# Mutating an antibody Fv against a Streptomyces DUF7848 domain-containing protein

Target, the DUF7848 domain-containing protein: MTIRSVIRMADWTIKGDRTPGASGPVYEVECTTCLEASDADERPRPPEDWALRHTGHNPGHRGYRAIITSFLRVTPAPGNPLHQEAP

Starting Fv, with heavy (HC) and light (LC) chains each numbered sequentially: VH: QVQLVQSGAEVKKPGSSVKVSCKASGGTSNNYVISWVRQAPGQGLEYLGEVNPMDLETNYNKKFKGRVTITADKSTSTAYMELSSLRSEDTAVYYCARSLLSAHFRGASFTYWGQGTMVTVSS VL: DVVMTQSPLSLPVTLGQPASISCRSSQSVLHSNGINYLNWFQQRPGQSPRRLIYKASNLSSGVPDRFSGSGSGTDFTLKISRVEAEDVGVYYCMQNVQFPPTFGQGTKLEIK

Co-folded model of the target and the binder:
Amino acid sequence: MTIRSVIRMADWTIKGDRTPGASGPVYEVECTTCLEASDADERPRPPEDWALRHTGHNPGHRGYRAIITSFLRVTPAPGNPLHQEAP
Amino acid sequence: QVQLVQSGAEVKKPGSSVKVSCKASGGTSNNYVISWVRQAPGQGLEYLGEVNPMDLETNYNKKFKGRVTITADKSTSTAYMELSSLRSEDTAVYYCARSLLSAHFRGASFTYWGQGTMVTVSS
Amino acid sequence: DVVMTQSPLSLPVTLGQPASISCRSSQSVLHSNGINYLNWFQQRPGQSPRRLIYKASNLSSGVPDRFSGSGSGTDFTLKISRVEAEDVGVYYCMQNVQFPPTFGQGTKLEIK
């Protein structure tokens, strides 16, 4: 999804950072009852598996906060004087 | 999955320097630190420092500040540890370890470890 | 630096019996956010360290549930409910609440 922001004088585009060396997302979950949290993982499933086990051992702990650390890049949109930057 | 592969064993003379590499592969995140930990023969573990390959920020254990330099090349996902003015007590296995950075982790979770690099300092 | 002290340093155990390793820190490892930044590592002979426990009591992925961690603040315990032959090695506690991260001296677990 492309998000367009107008900053007074020029148009910009925001999207996931696909440049070389950019990072993929990091996933973790936190129990909202006791504040224990999963390990961080590059895959979404291991934090979810941790939460399932945590509820299995603590049946009253049902609610979780999902935390996803993702990386975005802002680039010039068409009509921006800087639009000739590399893709 | 995630693998950390280190450079091969080294034999060095006192007063020289050594540079060990650690290449991370098999992951999708670059939001991590690479830490360096050593283990002298028959001894415990000792932390040297770390680097974040995305912004090249480093933190050093003050015990080694001035002798250790940790660098990274984010395009190759490789970190390097250089230890200078080597002494015989620097003989150890040097490990790299990876820690993802996230809301609840501030480094040093050491989720993945390299195979270790033996550095022998002898006259 | 936070000093981590393990006890015992040598732990001979009969197969199938429980084992317990103590770790004490010179300063609290309980962060103001409520998290104990205390980890346990296992190093089998000739191998790299492997993380067993993070945040004092959370089992790392792939670690058998016969391992457990407990404690808060300055006193922590790693337990193995039934020792198996593959558990031979050296166990280290580590804090990462204050820089630099510091390790205990290690506890060598052996089968007697």

All structures and binding changes here were computed from predicted interfaces, not measured.

## HC L101A/F105I, LC Y54E

The HC L101A/F105I and LC Y54E changes seemed to hurt predicted binding. Neither this mutant nor the starting design could be placed reliably on the target, so contacts offered no explanation. The start remained the running best.

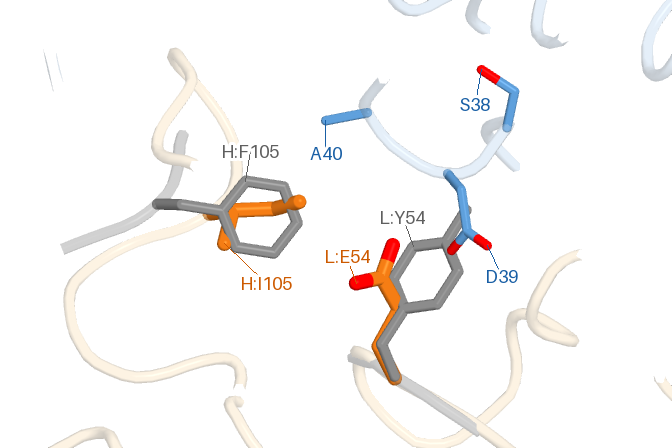
LC Y54E and HC F105I with target S38, D39 and A40, the old binder overlaid on the new pose (old side chains gray, new orange, target blue). These views use one predicted model apiece and draw its polar contacts as dashes; the text counts only contacts that most of the models share.

## HC G27K/T28R/S29R

When HC G27K/T28R/S29R was applied, predicted binding went down. CDR-H1 gained positive charge, but the binder's position stayed uncertain.

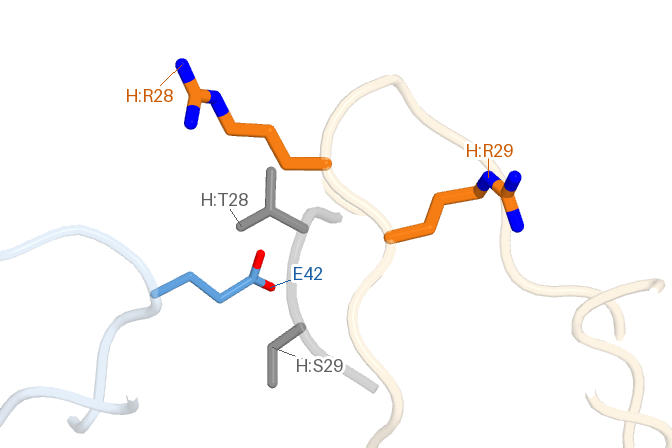
HC T28R/S29R with target E42, the old binder overlaid on the new pose.

## HC L101V, LC N58F

For the binder carrying HC L101V and LC N58F, modelled association was on par with the running best. No trustworthy interface emerged, and neither mutation was kept.

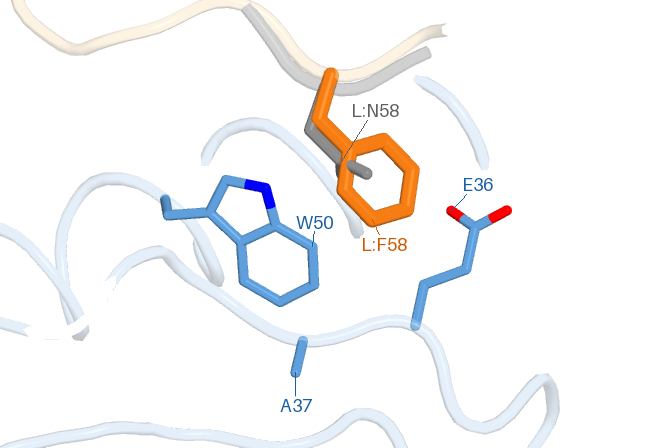
LC N58F with target E36, A37 and W50.

## HC G27H/R98A/S102D

HC G27H/R98A/S102D left the predicted hold on the target looser. CDR-H3 became more negative, but without a dependable structure the cause was unclear.

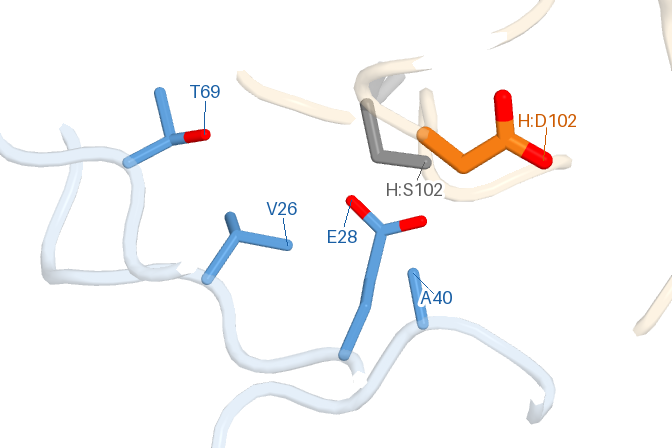
HC S102D with target V26, E28, A40 and T69.

## HC S29Y/F105T

Computed affinity for HC S29Y/F105T declined from the running best. Adding a ring to CDR-H1 while removing one from CDR-H3 left the interface unresolved.

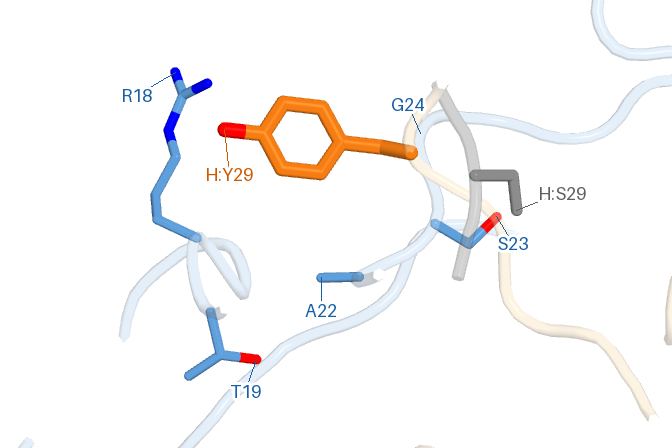
HC S29Y with target R18, T19, A22, S23 and G24, the old binder overlaid on the new pose.

## HC S29E/Y112H, LC S57G

HC S29E/Y112H with LC S57G appeared to weaken predicted binding. Again the complex was too uncertain to interpret.

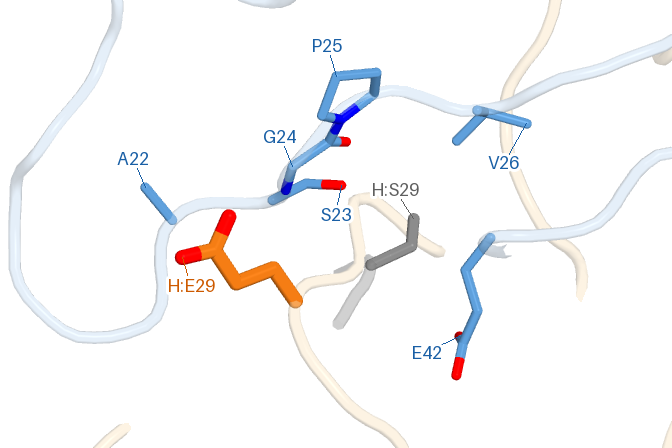
HC S29E with target A22 through V26 and E42.

## HC N31F/L101K

With HC N31F/L101K, predicted binding went up, and a credible interface appeared. HC F31 rested against target V26, T69 and F71, a largely nonpolar patch suited to an aromatic ring, while its backbone hydrogen-bonded to target S23. HC K101 only grazed target V26 and A40. The contacts suggested a larger role for the phenylalanine, though neither mutation was tested alone. This mutant became the running best.

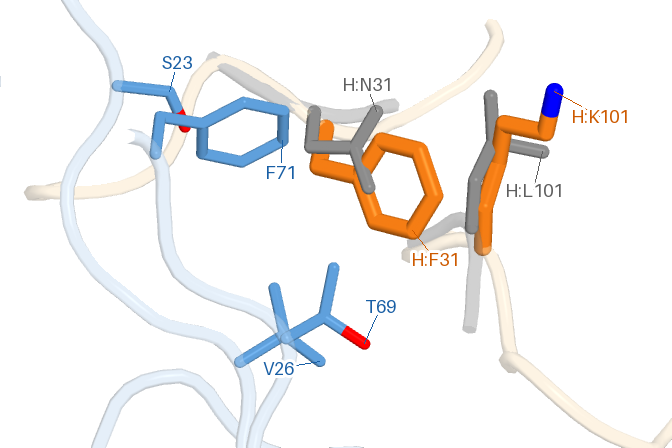
HC N31F/L101K with target S23, V26, T69 and F71.

## HC P53H/A103Q/H104R

For HC P53H/A103Q/H104R, modelled association was strongly favored over the running best. Where HC H104 had only brushed target I67, the longer, positive arginine lay against target E30, A37 and I67, forming a salt bridge with E30 and a hydrogen bond to the target L35 backbone.

HC Q103 kept alanine's backbone bond to target E28 and added packing against target I67. HC 53 made no consistent contact before or after, and HC K74 left target G21. The CDR-H3 contacts plausibly explained the gain, and all three mutations were carried forward.

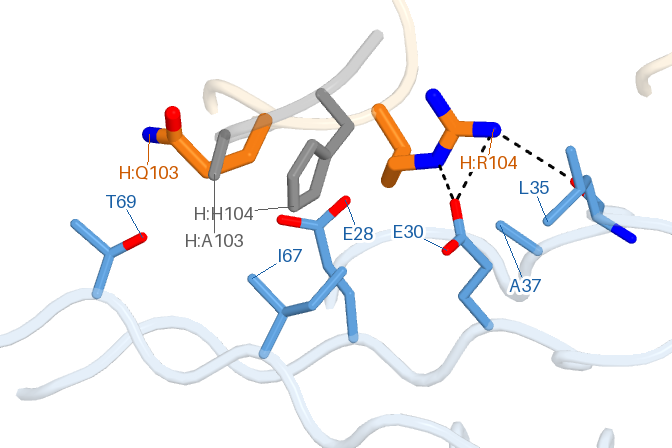
HC A103Q/H104R with target E28, E30, L35, A37, I67 and T69.

## HC G27A/S102N/Y112R

HC G27A/S102N/Y112R left the predicted hold much looser. HC S102 had hydrogen-bonded to target E28, whereas asparagine merely leaned against it. HC R112 put a positive charge beside target R43, which tyrosine had only skimmed, while HC 27 stayed marginal. The lost bond and the repulsion may both have contributed.

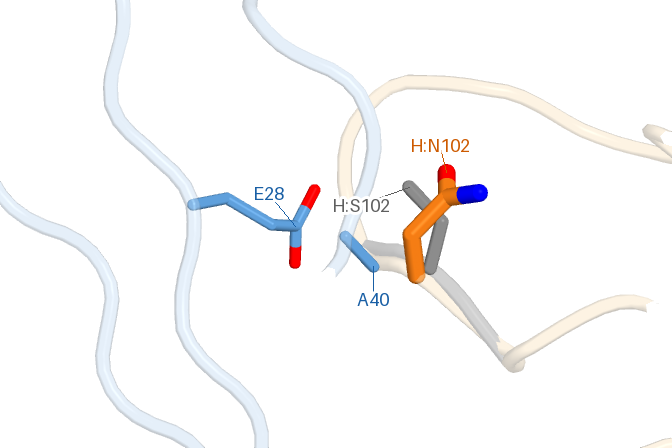
HC S102N with target E28 and A40.

## HC Y112Q, LC I35K/Y54R

Computed affinity for HC Y112Q with LC I35K/Y54R improved on the running best. LC K35 formed a salt bridge with target E36, where isoleucine had made no lasting contact. In the framework, LC Y54 had touched target D39 and bonded to its backbone; arginine paired with its charge and bonded to the target A37 and S38 backbones. HC Q112 stood clear of the target.

Elsewhere, LC V63 engaged target R53, and LC D65 reached target R53 and H57, although HC R104 lost its bond to target L35. Matching the acidic target loop with positive side chains probably helped. This mutant became the running best.

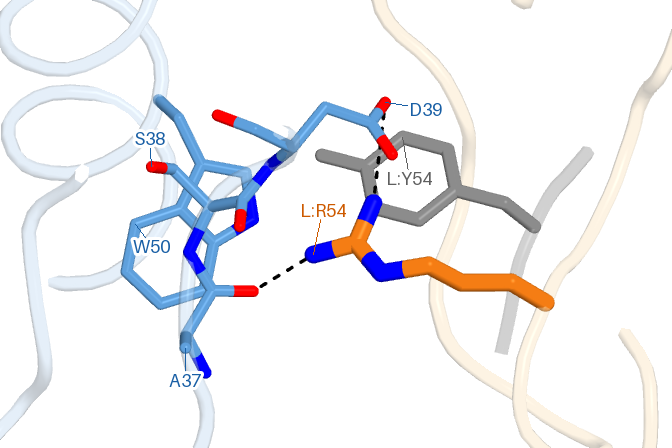
LC Y54R with target A37, S38, D39 and W50.

## HC G27N/M54F, LC K35Y

The HC G27N/M54F and LC K35Y changes seemed to hurt predicted binding. LC Y35 traded the salt bridge with target E36 for a glancing contact with target L35. HC F54 met target F71 as methionine had, and HC 27 remained peripheral, so the lost charge pair was the likeliest cause.

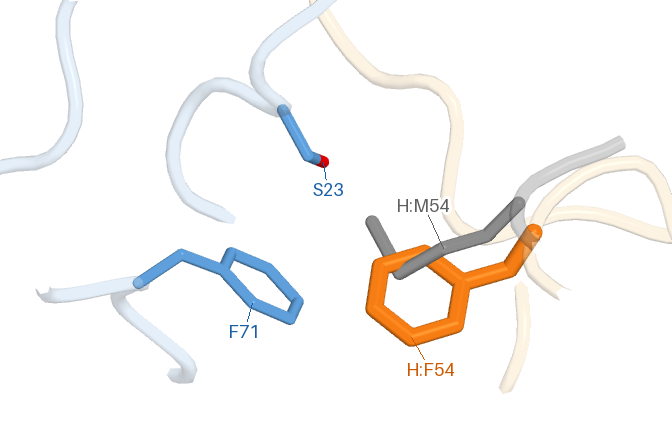
HC M54F with target S23 and F71.

## HC N30F/F31N, LC R54Y

When HC N30F/F31N and LC R54Y were applied, predicted binding fell. HC F30 lay along target G21 to S23 but lacked asparagine's side-chain hydrogen bonds there. HC N31 retained only target F71 from the nonpolar patch, and LC Y54 still bonded to the target backbone but gave up the salt bridge with target D39. Any of these losses could have mattered.

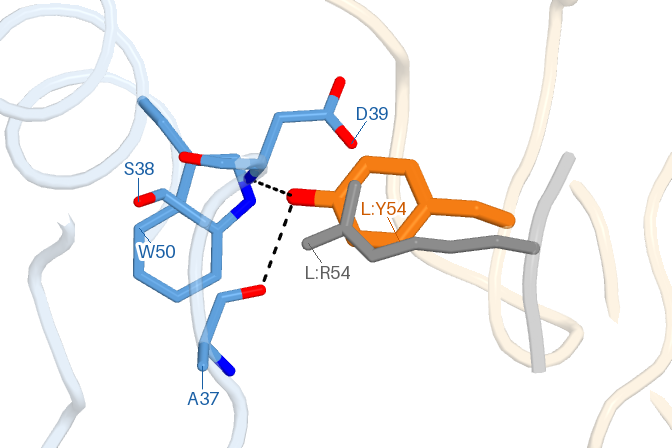
LC R54Y with target A37, S38, D39 and W50.

## HC R104H/Q112Y, LC R54Y

For HC R104H/Q112Y with LC R54Y, modelled association was disfavored relative to the running best. HC H104 hydrogen-bonded to target E28 and E30, LC Y54 bonded to the target D39 backbone, and HC Y112 brushed target R43. These contacts apparently did not replace the arginines' salt bridges with target E30 and D39.

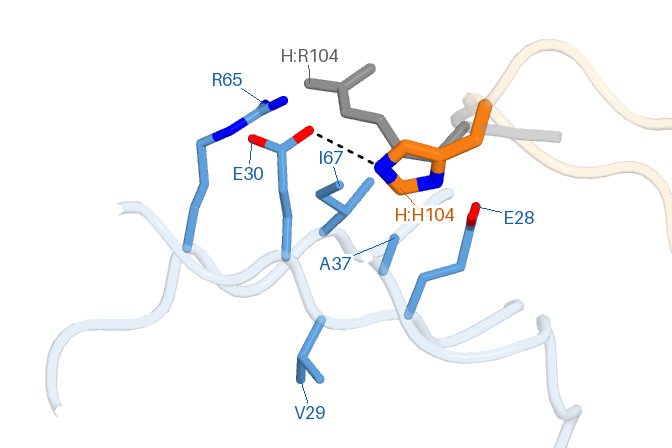
HC R104H with target E28, V29, E30, A37, R65 and I67.

## HC F31N/R104H, LC R54Y

HC F31N/R104H with LC R54Y left the predicted hold far looser. The salt bridges with target E30 and D39 again disappeared, and HC N31 also lost touch with target S23, V26 and T69. Removing nonpolar packing and charge pairing together may have accounted for the size of the drop.

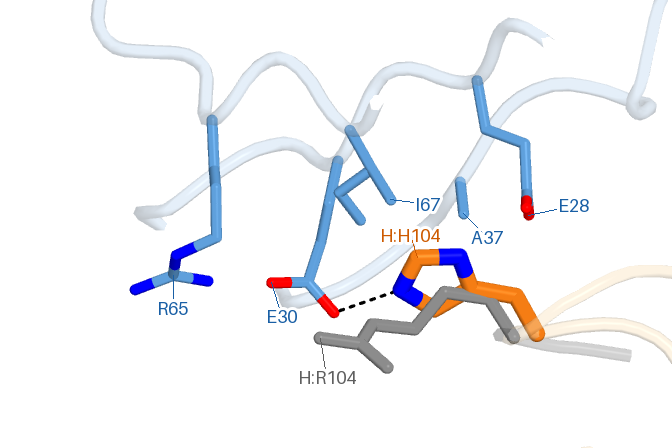
HC R104H with target E28, E30, A37, R65 and I67.

## HC R98H/L100N, LC R54N

Computed affinity for HC R98H/L100N with LC R54N declined sharply. In the running best, HC R98 paired with target E42, LC R54 paired with target D39, and HC L100 sat against target A40 and D41. The mutant could no longer be placed reliably, suggesting that this acidic stretch had anchored the binder.

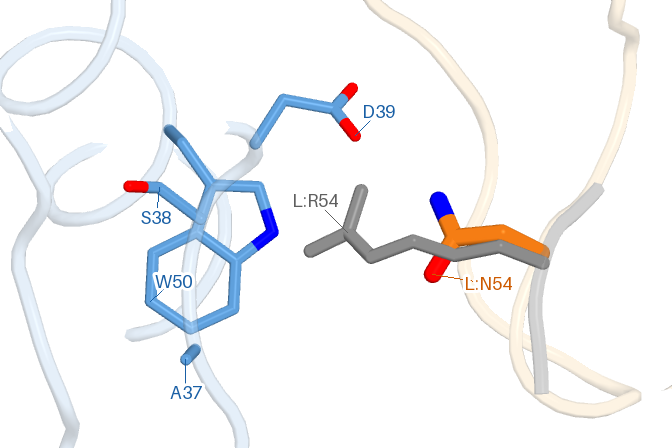
LC R54N with target A37, S38, D39 and W50, the mutant overlaid on the earlier design's pose.

## HC R104H/Q112Y

HC R104H/Q112Y appeared to weaken predicted binding. Histidine kept similar packing and hydrogen-bonded to target E28 and E30, but the E30 salt bridge was gone. Since LC R54 was retained this time, the result supported a role for charge at HC 104, although HC Y112, again grazing target R43, could have contributed.

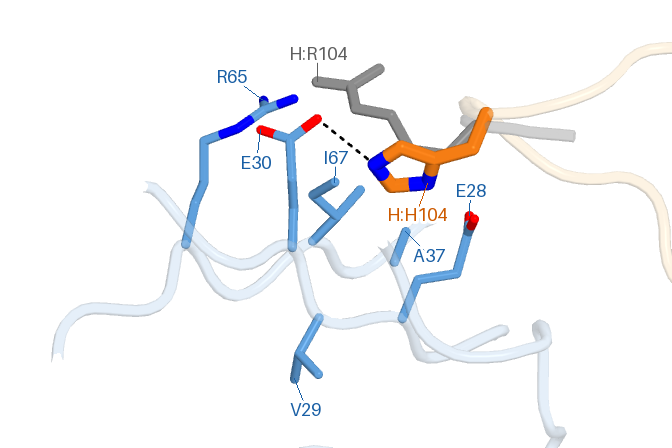
HC R104H with target E28, V29, E30, A37, R65 and I67.

## HC G27K/T28I, LC N58Y

With HC G27K/T28I and LC N58Y, predicted binding went down. HC I28 kept threonine's backbone bonds to target G24 and E42 and added packing there, while HC K27 scarcely reached E42. LC Y58 preserved the hydrogen bond to target E36 but not that to target W50. HC F31 also slipped off target V26 and T69, and HC S29 lost its bond to target S23, so a disturbed CDR-H1 may have outweighed the added packing.

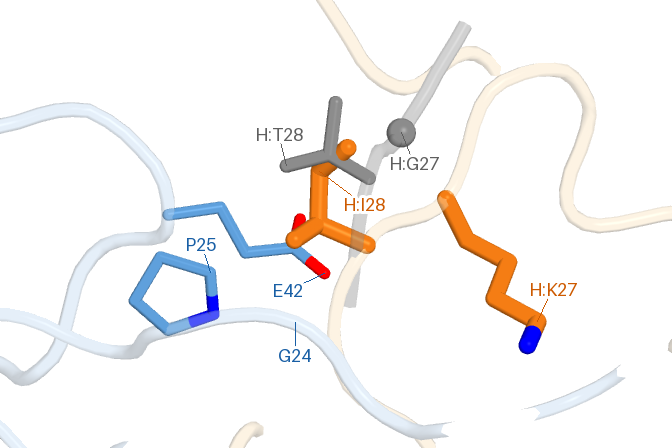
HC G27K/T28I with target G24, P25 and E42.

## HC T28H/R104Y, LC R54I

For HC T28H/R104Y with LC R54I, modelled association was strongly disfavored. HC H28 preserved the backbone bonds, but HC Y104 offered target E30 a hydrogen bond in place of a salt bridge. LC I54 merely touched target D39, losing both the charge pair and the bonds to the target backbone. Removing both arginines probably drove the decline, despite a new salt bridge between LC K35 and target E30.

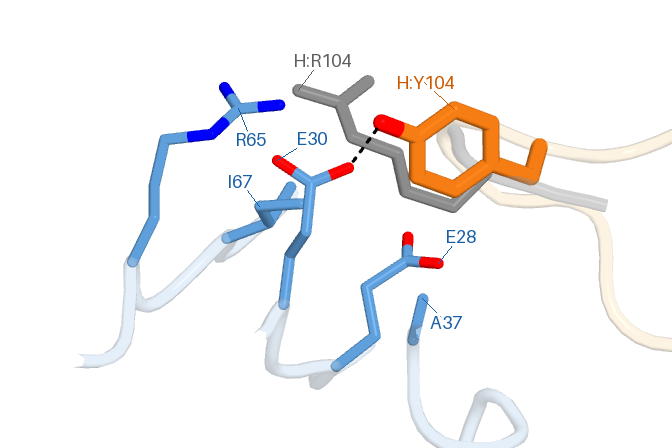
HC R104Y with target E28, E30, A37, R65 and I67.

## HC N31F/P53H/L101K/A103Q/H104R/Y112Q, LC I35K/Y54R

The best design overall combined these retained mutations: VH: QVQLVQSGAEVKKPGSSVKVSCKASGGTSNFYVISWVRQAPGQGLEYLGEVNHMDLETNYNKKFKGRVTITADKSTSTAYMELSSLRSEDTAVYYCARSLKSQRFRGASFTQWGQGTMVTVSS VL: DVVMTQSPLSLPVTLGQPASISCRSSQSVLHSNGKNYLNWFQQRPGQSPRRLIRKASNLSSGVPDRFSGSGSGTDFTLKISRVEAEDVGVYYCMQNVQFPPTFGQGTKLEIK

It was predicted to bind far better than the start, with moderate confidence in its interface.

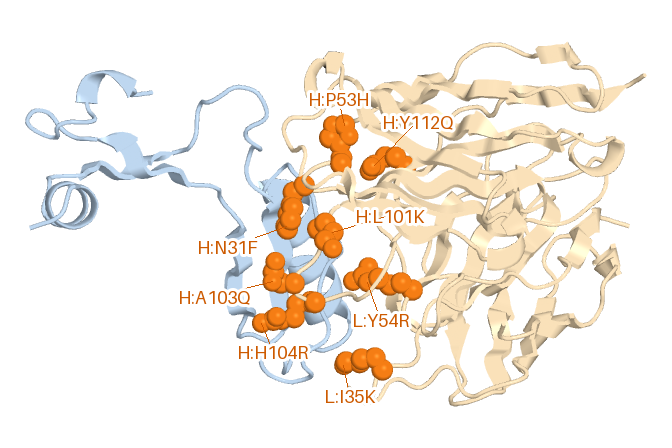
The final complex, with the target pale blue, the binder pale orange and side chains that differ from the start as orange spheres.

## What the predictions favored

The predictions favored positive side chains facing the target's acidic residues: arginine at HC 104 for target E30, at LC 54 for target D39 and at HC 98 for target E42, plus lysine at LC 35 for target E36. The framework contributed further, with LC R51 also pairing with target D39 and the acidic LC D65 with target R53.

Nonpolar contact came from phenylalanine at HC 31 against target V26, T69 and F71, supported by HC M54 at target F71 and HC L100 at target A40. Small polar side chains supplied hydrogen bonds: HC S29 and N30 to target S23, HC S102 to target E28, and LC N58 to target E36 and W50.

The predictions disfavored mutants that replaced the salt-bridging arginines or lysine with neutral residues, put bulkier side chains at HC 27 to 30, removed the HC 31 ring, or set a positive charge beside target R43. Because mutations always came in groups, each position's preference remained an inference.